Scientist: How does a small helical binder cover a surface that mixes oily and aromatic side chains with charges of both signs? That is the problem posed by this site on a PadR family transcriptional regulator.

The target sequence is: MRATLGLCVLKALDGGATYGYAIASRLEEQGLGAVKGGTLYPLLTRFESAGWVTVQWRAGDGGPGRKYFSLTSLGRRELADQHELWARFAGTVTSFLDHREPHDTNPDEDFPERGTNGNQ

The starting minibinder is: SSPDDEEFERLIREAKEAVEAAIKNGDDESIDKAMDKITEAYRRVKESDSPDKEAYKDIVLAYYSRIIIPFDQ

The two are predicted to dock like this:
Amino acid sequence: MRATLGLCVLKALDGGATYGYAIASRLEEQGLGAVKGGTLYPLLTRFESAGWVTVQWRAGDGGPGRKYFSLTSLGRRELADQHELWARFAGTVTSFLDHREPHDTNPDEDFPERGTNGNQ
Amino acid sequence: SSPDDEEFERLIREAKEAVEAAIKNGDDESIDKAMDKITEAYRRVKESDSPDKEAYKDIVLAYYSRIIIPFDQ
Repeated sequence: MRATLGLCVLKALDGGATYGYAIASRLEEQGLGAVKGGTLYPLLTRFESAGWVTVQWRAGDGGPGRKYFSLTSLGRRELADQHELWARFAGTVTSFLDHREPHDTNPDEDFPERGTNGNQ
Repeated sequence: SSPDDEEFERLIREAKEAVEAAIKNGDDESIDKAMDKITEAYRRVKESDSPDKEAYKDIVLAYYSRIIIPFDQ
């Protein structure tokens, strides 16, 4: 979902400066999907323009140099705000799902356990 | 404070308009803009001493929810 991609990208930078391919690889490893450079780099540019990330060119060790992205203090604040909004949203959805009707006298889910293969 | 309330209402209106545009257009740029407006409004309300702070936060959360799961308008 596009709206949460920014949250995930900001979080991927929380561990320190890194480059775009490493961000994309980390998101995919976490099961958050494959993001293309044509999507990721414009987003990082918007973050730089907003003052949330800063860019530093570093020379490559035997290869071309790369742009490294780091969170600023404003970027950490944005990450915290988006995280809080997501947590409140996700809590609302979870509460709705747990409140579920009809009653347990029709408990059968003919489906498997949860009907999904979620990785919580 | 009444001036704070007017500011929050403006920020929330801007977020609402951006969310509506994002839902209509569906493109990445409009969605990113909507998220920026949502978090700006949220931050300004959080930083305030408004007695209605929690109510304003709930309004912002509603627009955040619409951009995450846009119910058919």

Colleague: Every structure and outcome here is computed, and none has been measured. Edits are always to the binder, and each variant is compared with the reference, the best design so far.

Scientist: Binder I68 and I69, in helix 3, both rest against target F89. How would I68T+I69V change engagement?

Colleague: It weakens predicted engagement. T68 only grazes target A3, T4 and F89, and V69 has no lasting contact. The smaller side chains probably leave the ring poorly covered.

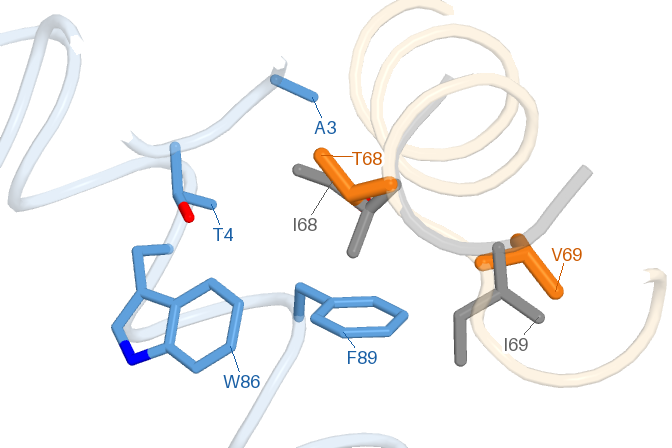
I68T+I69V near target A3, T4, W86 and F89, with old side chains gray, new ones orange and target residues blue. Each close-up shows one of several predicted models, with close polar atoms joined by dashes; some don't hold up in repeat predictions, and the text doesn't count them.

Scientist: In the same helix, Y64 lies against target L85, W86 and F89. Judge Y64R: does binding drop, hold or climb?

Colleague: Predicted binding drops sharply, and the binder cannot be placed with confidence. A positive charge likely suits this hydrophobic patch badly.

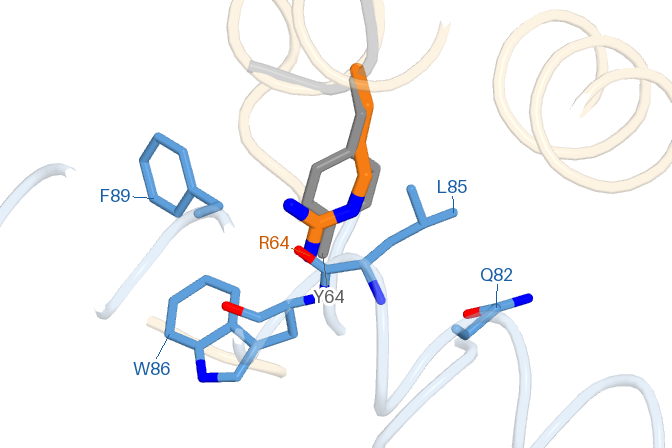
Y64R laid onto the reference pose, with target Q82, L85, W86 and F89.

Scientist: T39, in helix 2, hydrogen-bonds to target E78 and touches Q82, while D72 in the binder's tail has no regular partner. How does T39V+D72L affect the favourability of binding?

Colleague: Computed favourability goes up, making this the reference. V39 keeps touching target Q82, L72 and I68 meet target W86, and the backbone of binder residues 71 to 73 hydrogen-bonds to that of target M1. Anchoring the tail may explain the gain, though either edit could contribute.

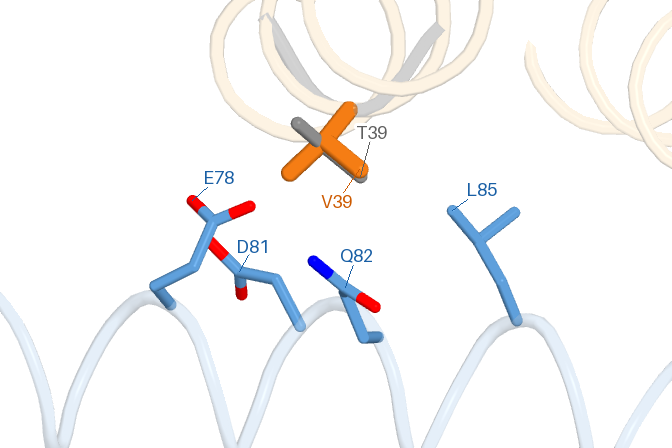
T39V with target E78, D81, Q82 and L85, the old binder laid onto the new pose.

Scientist: D32, in helix 2, forms salt bridges with target R2 and R46, and L61, in helix 3, touches target R88 and F89. Explain briefly how D32N+L61F changes binding.

Colleague: It boosts predicted binding, and both edits carry forward. N32 rests on target R46 without the bridges, and F61 keeps the leucine's partners. Binder G26 gains a hydrogen bond to target R2, and Y64 gains one to the target's W86 backbone. The larger ring plausibly fills the space better, but its effect is not isolated.

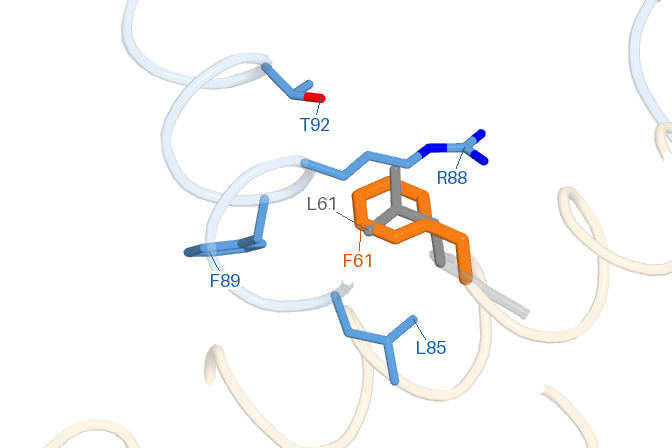
L61F with target L85, R88, F89 and T92.

Scientist: In helix 2, K33 grazes target R46, while R43 pairs with target E78 and D81 and lies against the like-charged R77. How would K33P+R43F change engagement?

Colleague: Modelled engagement weakens. P33 contacts target R46, and F43 stays against R77 without the salt bridges. Proline may strain the helix, or the ring may suit its charged surroundings poorly.

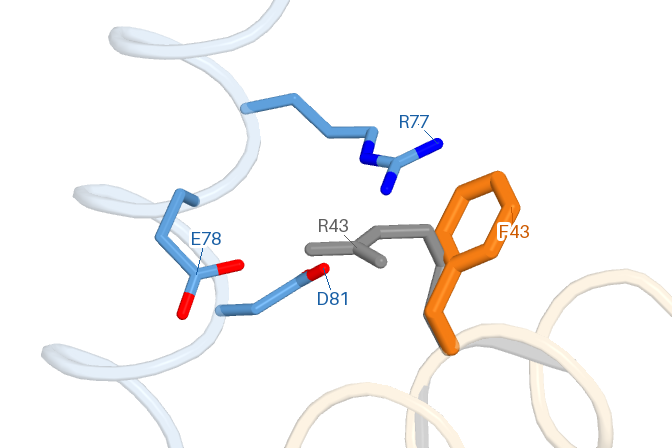
R43F with target R77, E78 and D81.

Scientist: In helix 3, D58 pairs with target R88, and I68 touches target W86 and F89. What is the verdict on D58Y+I68L?

Colleague: Predicted binding drops steeply. Y58 hardly reaches R88, whereas L68 keeps both aromatic partners. The lost salt bridge is a likely cause, although leucine's different shape could matter too.

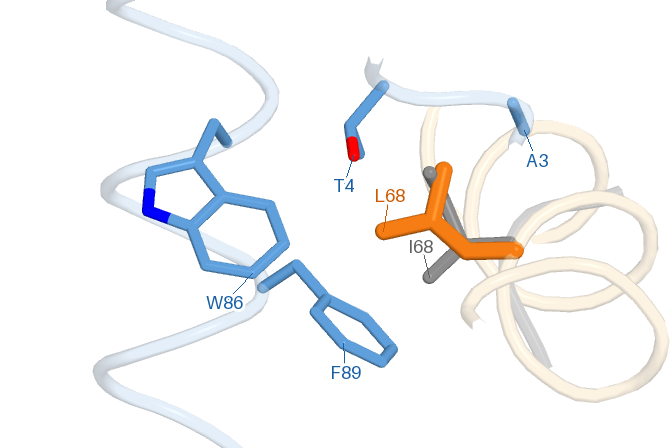
I68L with target A3, T4, W86 and F89.

Scientist: K46, in helix 2, bridges target D81 and E84. The tail's F71 lies on target R2 and makes a backbone hydrogen bond with A3. How is favourability affected by K46M+F71L?

Colleague: It goes far down in the prediction, with no reliable bound arrangement. Methionine cannot pair with the acids and leucine offers less surface, so either loss could be responsible.

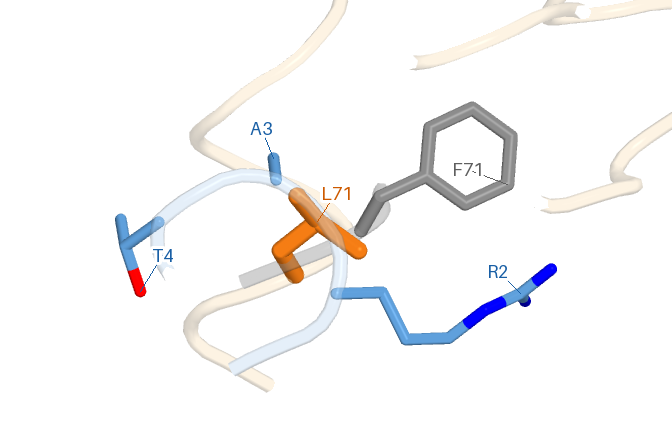
F71L laid onto the reference pose, with target R2, A3 and T4.

Scientist: I67, in helix 3, just brushes target A3. What does I67L do?

Colleague: It boosts predicted binding and becomes the reference. L67 still only brushes A3, so its own contacts don't explain the gain. Binder M35 moves from target A3 to Q82, and I68 from target W86 to A3, suggesting subtle repacking.

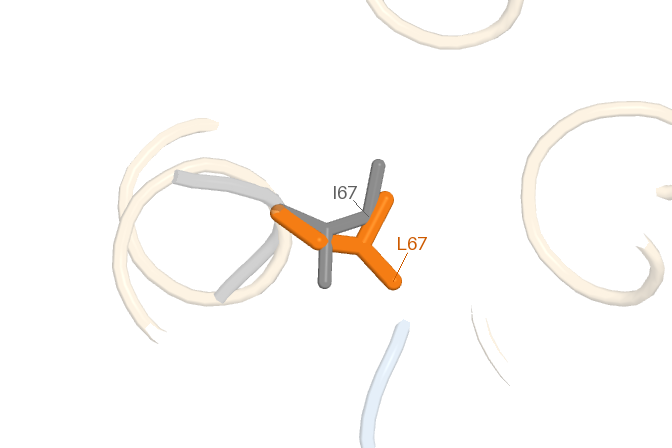
I67L, with no target residue close enough to draw.

Scientist: In helix 2, D28 forms a salt bridge with target R2, and E47 has no consistent contact. How would D28N+E47Q change engagement?

Colleague: Predicted engagement is about unchanged, so the reference stays. N28 hydrogen-bonds to R2, and Q47 skims target R77. A neutral hydrogen bond can apparently stand in for this charge pair.

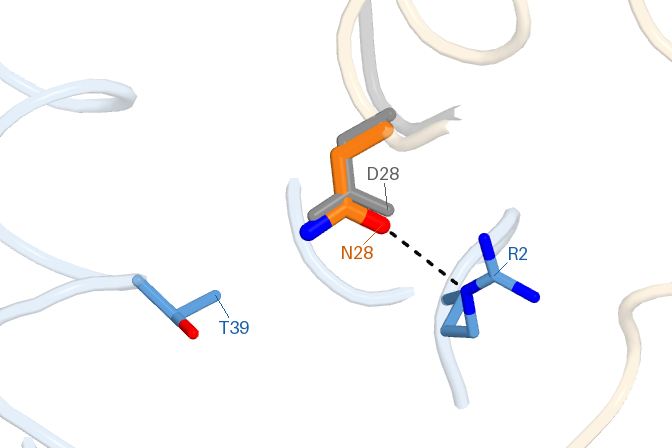
D28N with target R2 and T39.

Scientist: Now judge D28G, which replaces that same partner of target R2. Which way does binding go?

Colleague: It is predicted to drop sharply. G28 has no stable contact, and binder Q73 loses its backbone bond to target M1. Unlike asparagine, glycine offers R2 no side chain, and it may also loosen the helix.

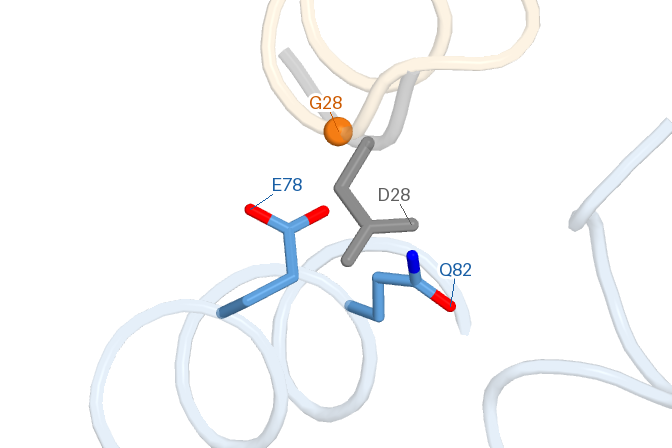
D28G with target E78 and Q82, the old binder laid onto the new pose.

Scientist: A62, in helix 3, makes no sustained contact. How is favourability affected by A62Q?

Colleague: Computed favourability is essentially unaffected, and the edit is not kept. Q62 finds no regular partner either, presumably because it sits outside the interface.

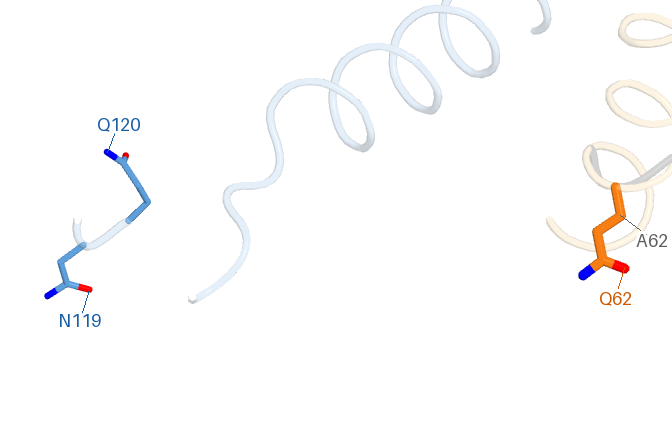
A62Q with target N119 and Q120.

Scientist: Binder R43 bridges target E78 and D81, and F61 covers target R88 and F89. Explain how R43Q+F61N changes binding.

Colleague: It severely erodes predicted binding. Neither new residue holds a contact, and the binder shifts, its D36 parting from target R46 and its V39 from target E78 and Q82. A small polar group probably cannot replace the ring, though the lost bridges may contribute.

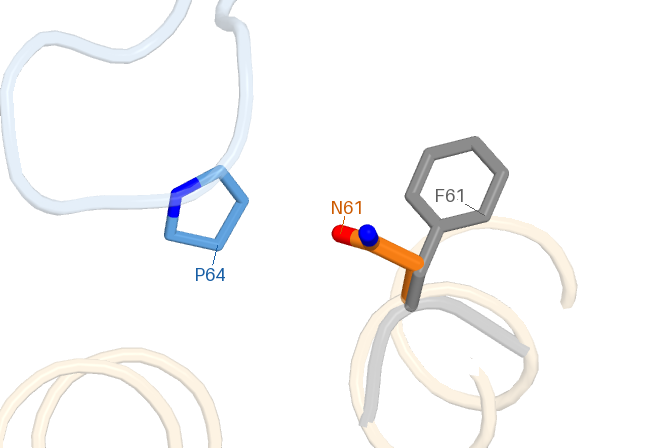
F61N with target P64, the old binder laid onto the new pose.

Scientist: Take R43 again, with its two acidic partners, and K33, which grazes target R46. How would K33G+R43A change engagement?

Colleague: Modelled engagement stays about level, and the reference stands. G33 and A43 only brush target R46 and D81 respectively, while V39 gains contact with D81. The arginine's bridges thus look dispensable, which points toward F61N in the previous variant, and toward proline or the bulky ring in K33P+R43F.

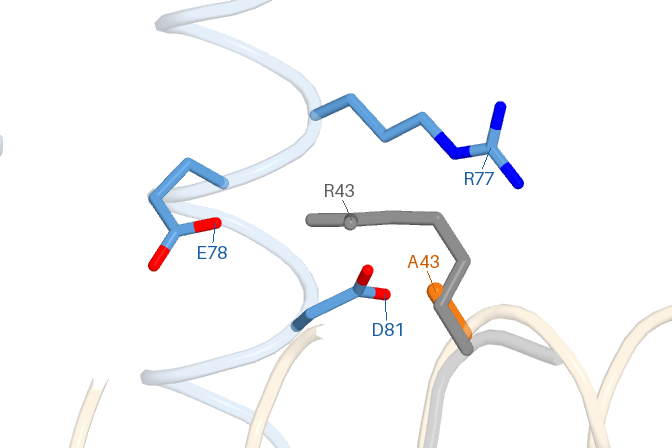
R43A with target R77, E78 and D81.

Scientist: Binder N32 rests on target R46, and D58 pairs with target R88. Judge N32E+D58Q: what happens to binding?

Colleague: Predicted binding drops. E32 touches target L43 and bridges to R46, but binder D36 loses its own bridge there. Q58 holds R88 by just a hydrogen bond. One charge pair seems merely exchanged while another is given up.

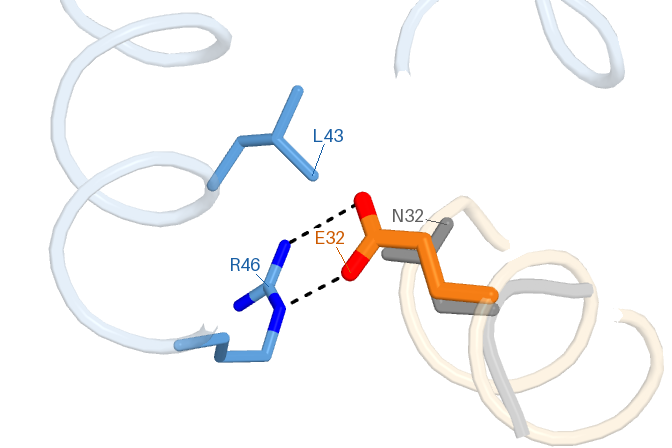
N32E with target L43 and R46.

Scientist: Besides N32 on target R46, there is F71, which lies on target R2 and bonds to the backbone of R2 and A3. How does N32Q+F71W affect favourability?

Colleague: Computed favourability goes down. Q32 touches target L43 and R46, and W71 covers R2 and A3. Its backbone now bonds to target M1, which binder L72 and Q73 release. The bigger ring may pull the tail out of register, though lengthening residue 32 could also cost something.

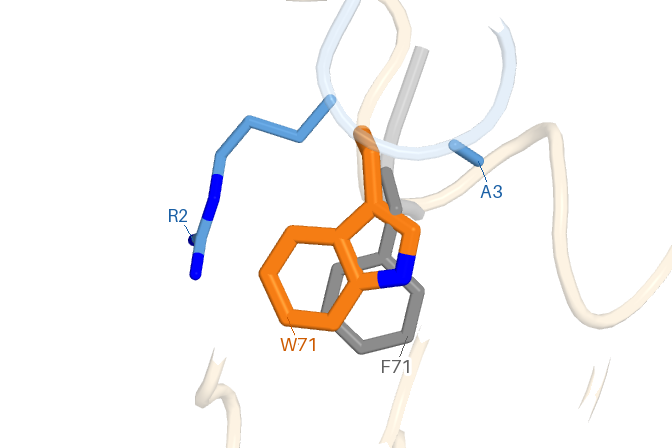
F71W with target R2 and A3.

Scientist: F61 contacts target R88 and F89, while L72 touches target W86 and bonds to the M1 backbone. Briefly, how does F61L+L72D change binding?

Colleague: It erodes predicted binding. L61 retains only R88, and D72 loses its hold on the target. Both edits restore starting residues, supporting the idea that hydrophobic cover at one or both positions helped earlier.

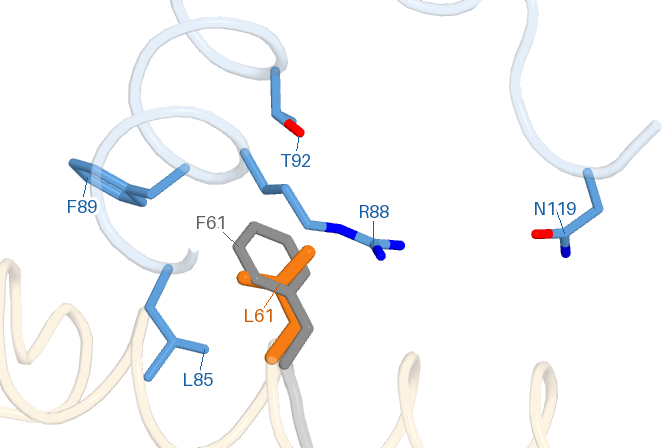
F61L with target L85, R88, F89 and T92.

Scientist: Y64 sits against target L85, W86 and F89 and hydrogen-bonds to the W86 backbone. How would Y64W change engagement?

Colleague: It greatly weakens predicted engagement. W64 touches the same residues but lacks the hydrogen bond. Since arginine also fares badly, this spot likely needs tyrosine's particular shape and perhaps its hydroxyl.

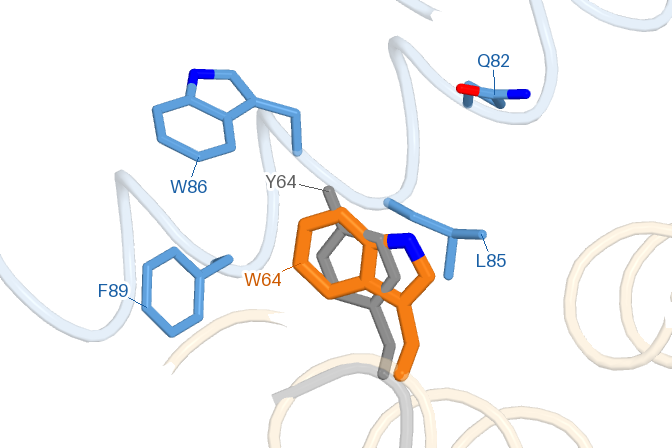
Y64W with target Q82, L85, W86 and F89.

Scientist: Which design comes out best overall?

Colleague: The one carrying D32N+T39V+L61F+I67L+D72L. It is predicted to bind far better than the start, with a confidently modelled interface.

Its sequence is: SSPDDEEFERLIREAKEAVEAAIKNGDDESINKAMDKIVEAYRRVKESDSPDKEAYKDIVFAYYSRLIIPFLQ

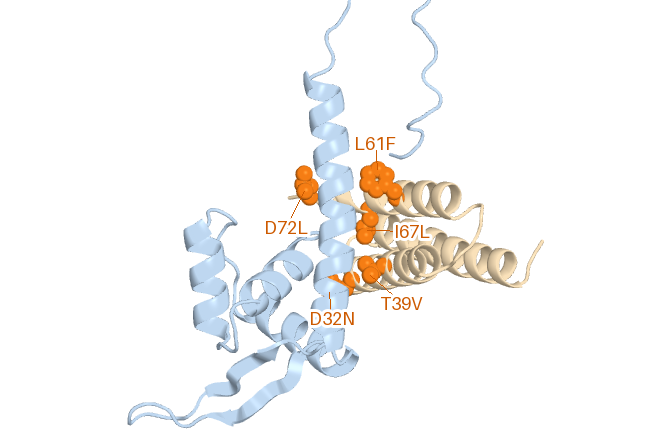
The final complex, with the target pale blue, the binder pale orange and side chains that differ from the start as orange spheres.

Scientist: So what does this target want from a binder?

Colleague: The predictions favor well-fitted hydrophobic cover over target L85, W86 and F89. On the binder, that means tyrosine at 64, phenylalanine at 61, isoleucines at 68 and 69, and leucine at 72, with leucine at 67 apparently helping indirectly. They also favor a tail, with phenylalanine at 71, whose backbone pairs with the target's first residues.

Around that core, the favored binder offers target R2 an acid or amide at 28, and keeps D58 against target R88 and K46 against target D81 and E84. The evidence for those last two comes only from paired edits, as it does for N32 and V39. Binder positions 47 and 62 look tolerant, and 43 accepts alanine. The predictions argue against arginine or tryptophan at 64 and glycine at 28 and, less directly, against proline within helix 2 or small polar side chains facing the aromatic patch.